# Editing an antibody against an oxidative damage protection protein

Proline rings and exposed aliphatic side chains offer a binder greasy surface but few hydrogen-bonding partners. This site on the oxidative damage protection protein from Pseudomonadota spreads such groups across loops and helices, with charged residues close by. An antibody Fv has to fit that uneven surface while accommodating the charges.

Target sequence: MHTKIMCQHLGSLQTRFDEPPYPGKIGKVVLQYISQEAWQLWLEEQTKLINENRLSPLEHDDRKQLEQKLIHYLGLAGYLDEIQQK

Starting Fv: VH: QVQLVQSGAEVKKPGSSVKVSCKASGGILRNFYYSWVRQAPGQGLEWMGGIVLLLDKINYAQKFQGRVTITADESTSTAYMELSSLRSEDTAVYYCARGDPQTRFAYFWGQGTLVTVSS VL: DIQMTQSPSSLSASVGDRVTITCRASQSTSLPVNWYQQKPGKAPKLLIYATDELQSGVPSRFSGSGSGTDFTLTISSLQPEDFATYYCQQITESPTTFGQGTKVEIK

Backbone model:
């Protein structure tokens, strides 16, 4: 059976990740605080954002914009600040 | 511990086919990019193709078009790469790698599968 | 196809040295380059993604930079565990391609 986590986005026990679903510091924070179910909702939202705004995820500015949308959508800004201070 | 676990080494004759598996633990298979990269003995890395089920996309390197088939089985969380019409120059370690579905940055790699093609 | 040419192909260095490895694309790219470390008998490990972003768990002595056709991986103070082969990768165009590798050996 899958291990559960209190998902900070969904506010309930949900399925945790065993590995980061995204590289870097964002992936580390998602692994610690965000469930697989919440991540899938973000992936759906990301697809909408890309299509509606004609973004190219590999372009530097568009990738940074999508990362900021990710951080806002999942409520991760505070947790990312904590990692930087450490 | 999360891992991409690949099937074991194989010895094949020229003209035959090989199918390498890559079983992922953790996460939903469709939410990731899975790619296959090979490395001939003493040589560098060569991308063969990749699949993103979420986006319904499969891409192959043109060099392997017609000989390689990449598939995934969500019920077993396993990705597959099949290479047909094997030649001696296909002797290599075959890696699967997992990454972000939109950017395709590959940040986890399987242990590799040695495929030896010899008469 | 975009060819990635690394320089040097190999180098010898001592613990504590600053090491710089370059990667040149055959065409200008506006898109990112990744860097990987590989030790004998092991799979590649992502070090730097998107040209200059450090992967989690990678020491801060590693850094990446570059744009256009010229990209650089820098190890500010080489450690014993850094003796390995390093590869760059462009992901801009299919087929994604790797540099030929740079082997870093102990002096």
């Amino acid at each position: 059976m899958h291990t559960k986590i209190m998902c900070q986005h969904l506010g309930s026990l949900q399925t945790r990740f065993d590995e980061p679903p995204y590289p870097g510091k964002i992936g580390k924070v998602v692994l610690q605080y965000i469930s697989q179910e919440a991540w899938q909702l973000w992936l759906e939202e990301q697809t909408k954002l890309i299509n509606e705004n004609r973004l190219s995820p590999l372009e530097h500015d568009d990738r940074k914009q999508l990362e900021q949308k990710l951080i806002h959508y999942l409520g991760l800004a505070g947790y990312l600040d904590e990692i930087q201070q450490k | 511990q999360v891992q991409l676990v690949q099937s074991g080494a194989e010895v094949k004759k020229p003209g035959s086919s090989v199918k390498v598996s890559c079983k992922a633990s953790g996460g939903i298979l469709r939410n990731f990019y899975y790619s296959w990269v090979r490395q001939a003995p003493g040589q560098g890395l060569e991308w063969m193709g990749g699949i993103v089920l979420l986006l319904d996309k499969i891409n192959y390197a043109q060099k392997f078009q017609g000989r390689v088939t990449i598939t995934a089985d969500e019920s077993t969380s396993t990705a597959y790469m099949e290479l047909s019409s094997l030649r001696s120059e296909d002797t290599a370690v075959y890696y699967c790698a997992r990454g972000d579905p939109q950017t395709r940055f590959a940040y986890f790699w399987g242990q590799g599968t040695l495929v030896t093609v010899s008469s | 196809d975009i060819q990635m040419t690394q320089s040097p192909s190999s180098l010898s260095a001592s613990v504590g040295d600053r090491v710089t490895i370059t990667c040149r694309a055959s065409q200008s790219t506006s898109l990112p380059v990744n860097w990987y470390q590989q030790k004998p008998g092991k799979a590649p490990k992502l070090l730097i993604y998107a040209t200059d972003e450090l992967q989690s768990g990678v020491p801060s002595r590693f850094s990446g930079s570059g744009s256009g056709t010229d990209f650089t991986l820098t190890i500010s103070s080489l450690q014993p565990e850094d003796f390995a082969t390093y590869y760059c990768q462009q992901i801009t165009e299919s087929p994604t391609t790797f540099g030929q590798g740079t082997k870093v050996e102990i002096k």

All structures and binding effects described here are computed, not measured. Numbering is sequential along each chain rather than by an antibody scheme. Antibody residues are labelled heavy or light, and all others belong to the target.

At the start, the heavy CDR3 loop spans two target loops, one around Pro21, Tyr22 and Pro23, the other around Pro57 and Leu58. The light chain also touches both, while heavy CDR1 and CDR2 reach the helical Leu43. Each design is built on the best so far, called the working design, and compared with it.

## Heavy F32Y+T103R+Y107S

Relative to the starting Fv, this design probably binds far worse. Beforehand, heavy Phe32 meets Pro21, heavy Thr103 touches Pro57 and Leu58, and heavy Tyr107 covers Pro21 through Pro23. Trading that tyrosine for a small serine may uncover the loop, but the variant cannot be placed reliably, so the cause is uncertain.

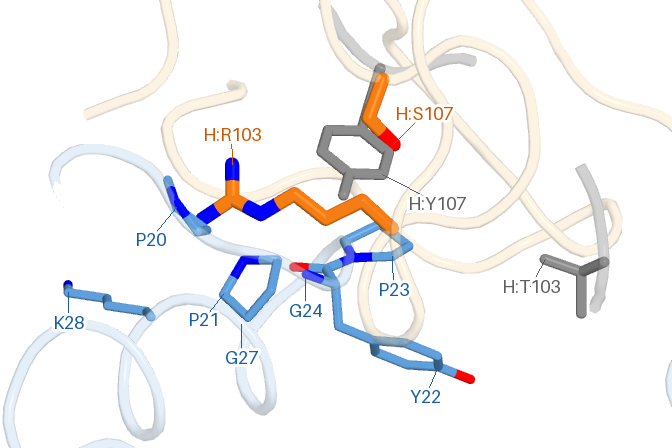
Heavy Y107S+T103R laid onto the earlier pose, with old side chains gray, new ones orange and target residues, including Pro20 through Gly24, blue. Each close-up shows one of several predicted models, with close polar atoms joined by dashes; only those that persist from model to model count as bonds in the text.

## Heavy F105Q+F108R + light L31I

If these edits are introduced, predicted binding weakens sharply. Heavy Phe105 and light Leu31 originally lean on Leu58, and heavy Phe108 on Glu19 and Pro20. No dependable structure emerges, though replacing two rings with polar groups plausibly sacrifices hydrophobic packing.

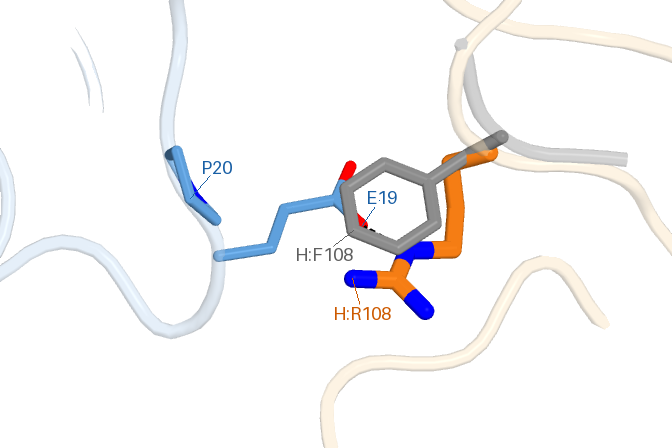
Heavy F108R beside target Glu19 and Pro20.

## Heavy Q102F+Y107F

This pair is expected to strengthen the complex, and it enters the working design. Heavy Phe102 keeps the glutamine's contacts with Ile50 and Pro57 and adds Gln46 and Thr47. Heavy Phe107 gives up a hydrogen bond to the Pro21 backbone but still covers Pro21 through Pro23. Broader packing against the helix may explain the gain, although neither edit is tested alone.

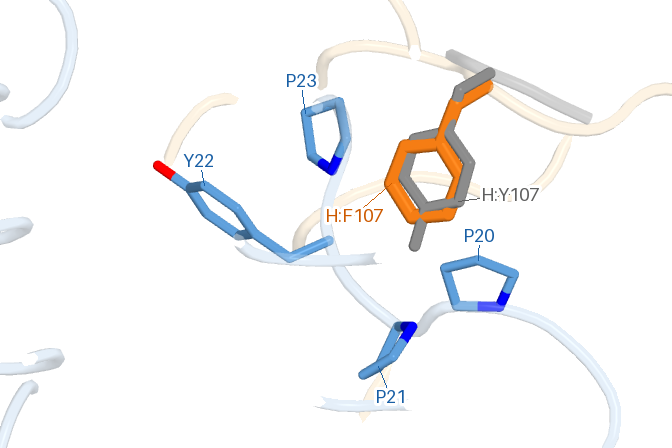
Heavy Y107F with target Pro20 through Pro23.

## Heavy G99A+F107D + light Q55D

Relative to the working design, this trio probably binds far worse. Heavy Gly99 has no lasting contact, but heavy Phe107 and light Gln55 both touch Pro23, and the glutamine hydrogen-bonds to the Gly24 backbone. The new arrangement is unresolved; burying two carboxylates against an uncharged, proline-rich stretch would likely be costly.

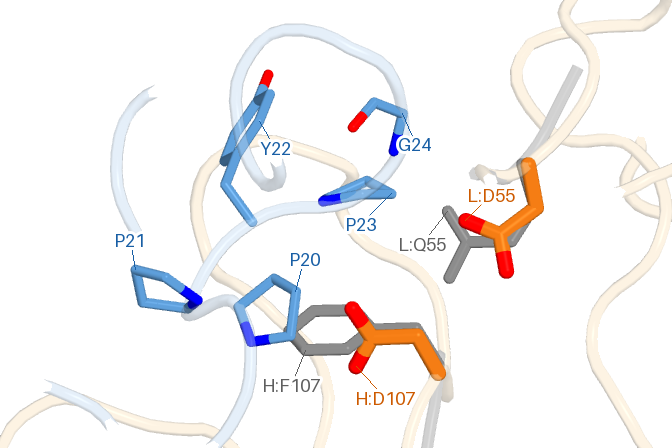
Heavy F107D + light Q55D laid onto the earlier pose by target Pro20 through Gly24.

## Heavy F32W+L54F+F102L

With these edits, modelled binding drops steeply. The original residues meet Pro21 (heavy Phe32), Leu43 (heavy Leu54) and the Ile50 patch (heavy Phe102). All the replacements are hydrophobic, which suggests a problem of shape, but there is no trustworthy pose to confirm it.

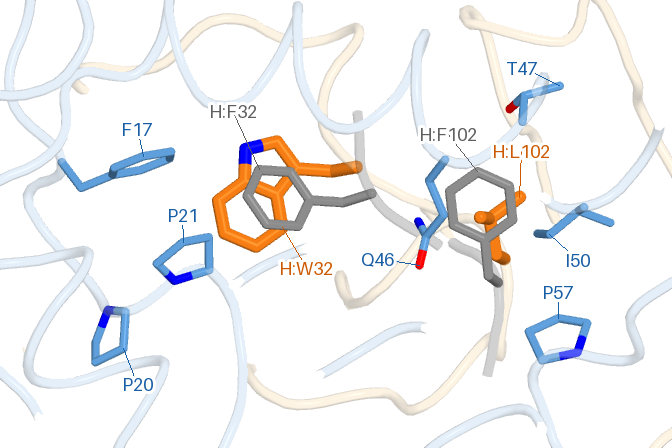
Heavy F102L+F32W with target residues including Pro21, Ile50 and Pro57.

## Heavy I28T+V52T + light T96S

These edits are expected to strengthen the complex, and all are carried forward. Heavy Thr28 only grazes Gln36, as the isoleucine does, and the other two positions make no stable contact before or after. Elsewhere, heavy Pro101 now meets Leu43 and light Thr92 meets Leu58, so the benefit may come indirectly, from how the loops settle.

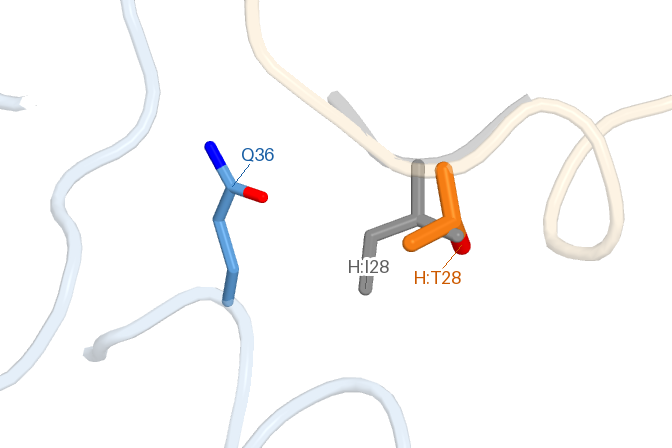
Heavy I28T near target Gln36.

## Heavy F105V+F107W + light A50E

Against the working design, this combination probably binds far worse. Heavy Trp107 still covers Pro21 through Pro23, and light Glu50 forms salt bridges with Arg63 and Lys64 where alanine scarcely reaches Arg63. However, heavy Val105 loses Leu58, and heavy Thr103 shifts from Pro57 and Leu58 to Arg63. The new charge pairs apparently cannot repay the lost packing.

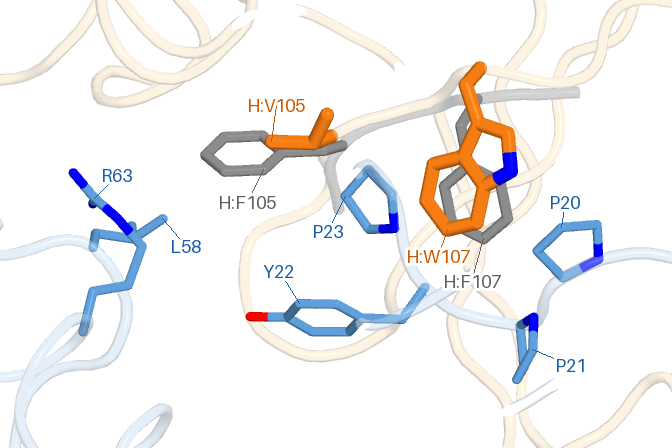
Heavy F107W+F105V with target Pro20 through Pro23, Leu58 and Arg63.

## Heavy L54F + light Y49I+S56A

If these edits go in, predicted binding falls greatly. Heavy Phe54 keeps Leu43 and adds Glu44, but light Ile49 loses the tyrosine's hold on Pro23 and Gly24, and light Ala56 only brushes Gly24. The hydrogen bond from light Gln55 also disappears, as does some heavy-chain packing on Pro21 and Tyr22. The grip on this whole loop seems to loosen.

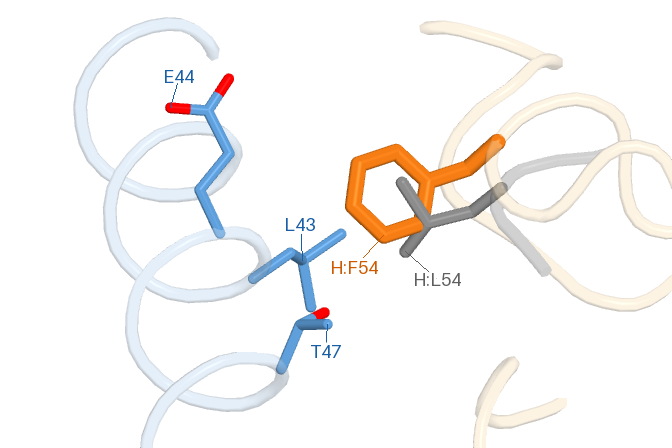
Heavy L54F beside target Leu43, Glu44 and Thr47.

## Heavy F32I+D100E + light S56T

This set is expected to weaken the complex severely. Heavy Glu100 retains Tyr22, and light Thr56 touches Lys25 as well as Gly24. Heavy Ile32, though, no longer reaches Pro21, and heavy Phe102 leaves Thr47, among other losses. Either change could contribute.

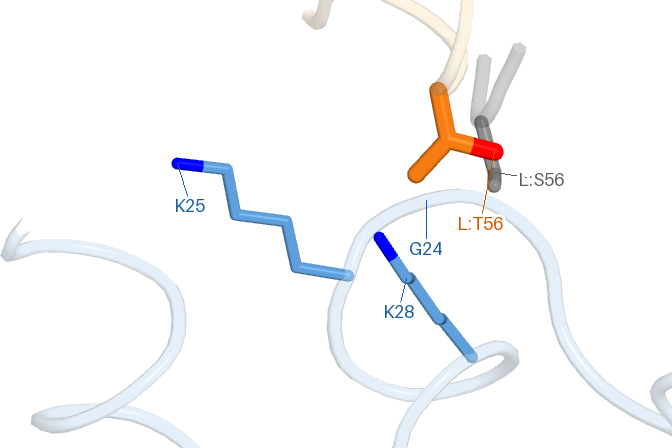
Light S56T with target Gly24, Lys25 and Lys28.

## Heavy F107W + light S30R

Relative to the working design, this pair probably binds about the same, and it is not kept. Heavy Trp107 preserves the ring contacts and adds a hydrogen bond to the Pro20 backbone. Light Arg30 pairs with Glu59 from a previously idle position, while heavy Pro101 leaves Leu43. The new polar contacts may only just cover the cost of shedding water.

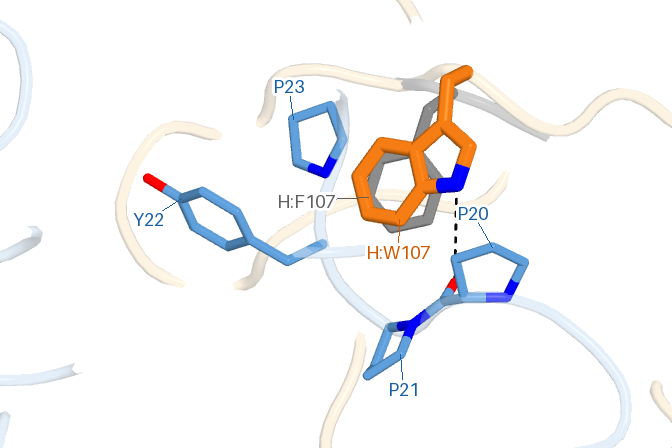
Heavy F107W against target Pro20 through Pro23.

## Heavy F105W + light Q55Y+S56Q

If these edits are made, computed binding stays about level, and the working design stands. Heavy Trp105 trades Leu58 for Tyr22, Pro23 and Arg63. Light Tyr55 keeps Pro23 but loses the hydrogen bond to the Gly24 backbone, which light Gln56 now supplies. The exchanges appear to balance.

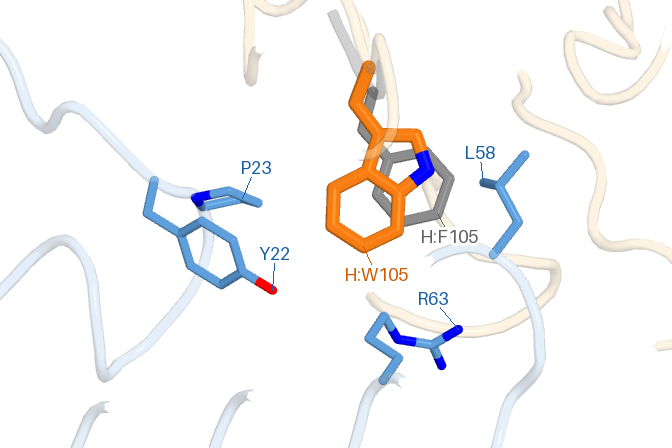
Heavy F105W with target Tyr22, Pro23, Leu58 and Arg63.

## Heavy F105M + light P32E

These edits are expected to weaken the complex. Both original residues rest against Leu58. Heavy Met105 makes no lasting contact, and light Glu32 instead forms a salt bridge with Arg63. Again, a charge pair seems a poor substitute for hydrophobic packing.

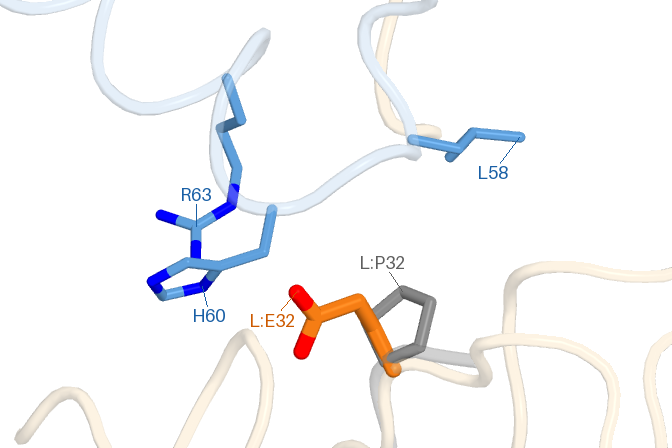
Light P32E near target Leu58, His60 and Arg63.

## Heavy T103R+R104L + light T92V

Compared with the working design, this one probably binds far worse. All three original residues touch Leu58, heavy Arg104 only faintly, and the variant yields no reliable pose. Both designs carrying heavy Arg103 fare badly, hinting that it is too bulky beside Pro57, though other edits accompany it each time.

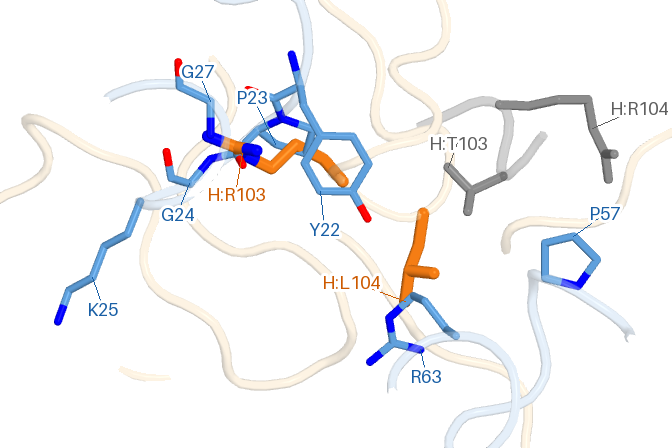
Heavy T103R+R104L laid onto the earlier pose, with target residues including Tyr22, Pro57 and Arg63.

## Heavy T28I+L54K+D100E

With these edits, predicted binding is much weaker. Heavy Ile28 remains peripheral, heavy Lys54 keeps Leu43 and gains a salt bridge with Glu44, and heavy Glu100 still meets Tyr22. Heavy Pro101 loses Leu43, and heavy Phe102 loses Thr47, as in the earlier heavy D100E design. These modest shifts do not fully explain so large a drop.

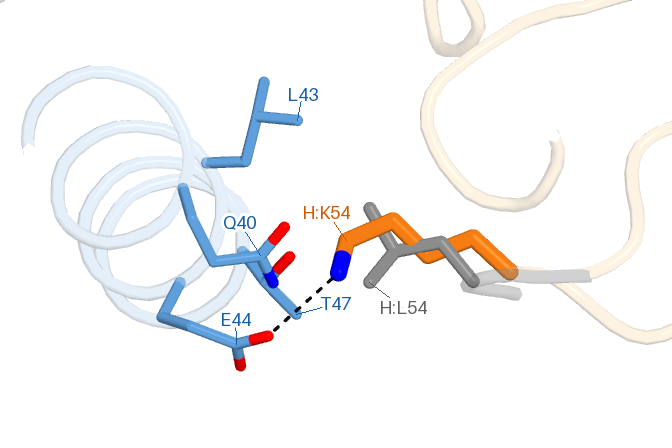
Heavy L54K beside target Gln40, Leu43, Glu44 and Thr47.

## Heavy K57T+A106P + light P95S

This trio is expected to strengthen the complex, and it joins the working design. None of these positions steadily touches the target before or after. Light Glu93 gains a hydrogen bond to target Ser56, while some heavy-chain contacts with Gln36, Leu43 and Leu58 vanish. Adding one proline and removing another may alter loop shape, but the contacts leave the gain unexplained.

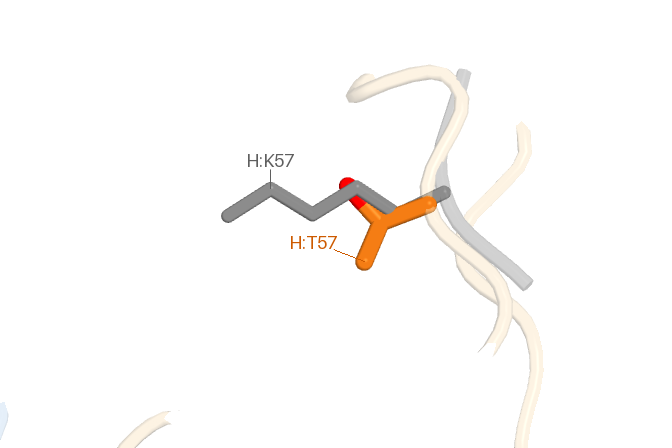
Heavy K57T, with no target residue near enough to draw.

## Heavy F102V + light S56Q

Relative to the working design, this pair probably binds about equally well and is left aside. Heavy Val102 keeps Gln46, Ile50 and Pro57 but loses Leu43 and Thr47, and light Glu93 drops its hydrogen bond. Light Gln56 adds Lys28 and light Ala50 meets Arg63, perhaps compensating.

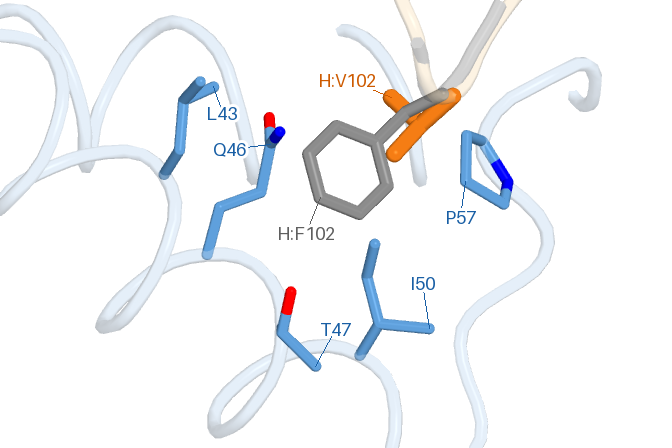
Heavy F102V with target Leu43, Gln46, Thr47, Ile50 and Pro57.

## Heavy G26L + light Y49F

If these edits are introduced, modelled binding hardly changes, and neither is kept. Heavy position 26 only skims the target either way. Light Phe49 covers Pro23 and Gly24 just as tyrosine does, suggesting that the ring matters more than its hydroxyl.

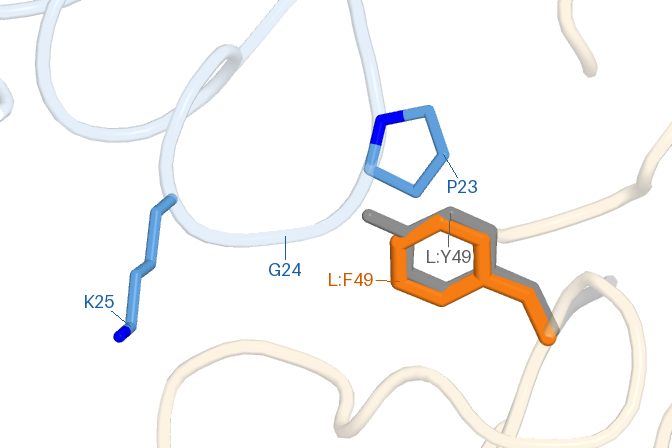
Light Y49F beside target Pro23, Gly24 and Lys25.

## The resulting design

The best design carries heavy I28T+V52T+K57T+Q102F+A106P+Y107F and light P95S+T96S. It is predicted to bind far better than the start, with a confidently modelled interface.

Final Fv: VH: QVQLVQSGAEVKKPGSSVKVSCKASGGTLRNFYYSWVRQAPGQGLEWMGGITLLLDTINYAQKFQGRVTITADESTSTAYMELSSLRSEDTAVYYCARGDPFTRFPFFWGQGTLVTVSS VL: DIQMTQSPSSLSASVGDRVTITCRASQSTSLPVNWYQQKPGKAPKLLIYATDELQSGVPSRFSGSGSGTDFTLTISSLQPEDFATYYCQQITESSSTFGQGTKVEIK

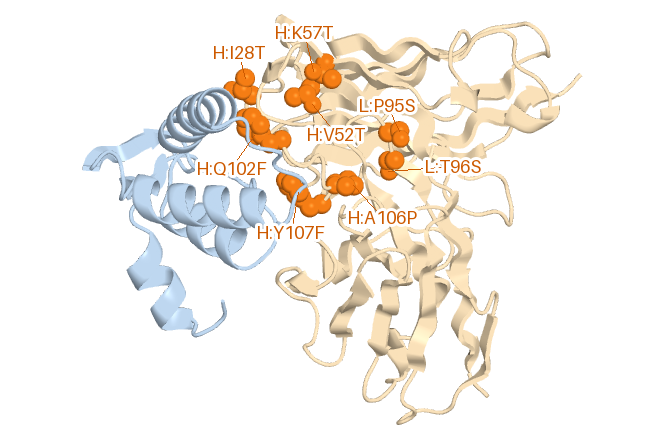
The whole final complex, with the target pale blue, the antibody pale orange and changed side chains as orange spheres.

## What this target wants

Because the edits come in groups, preferences at single positions are inferences. The predictions favor aromatic rings along Pro21 through Gly24: phenylalanine at heavy 32, phenylalanine or tryptophan at heavy 107, and tyrosine or phenylalanine at light 49. They also favor a glutamine at light 55 or 56 that hydrogen-bonds to the Gly24 backbone.

Around Ile50, Pro57 and Leu58, they favor phenylalanine at heavy 102 (valine may serve), a compact threonine at heavy 103 and a large ring at heavy 105. Leucine at heavy 54 remains the best-supported partner for Leu43, and edits outside the direct contacts are worth exploring.

The predictions discourage small or acidic replacements for the rings on the proline-rich loop, lengthening heavy Asp100, and giving up hydrophobic packing to gain a salt bridge.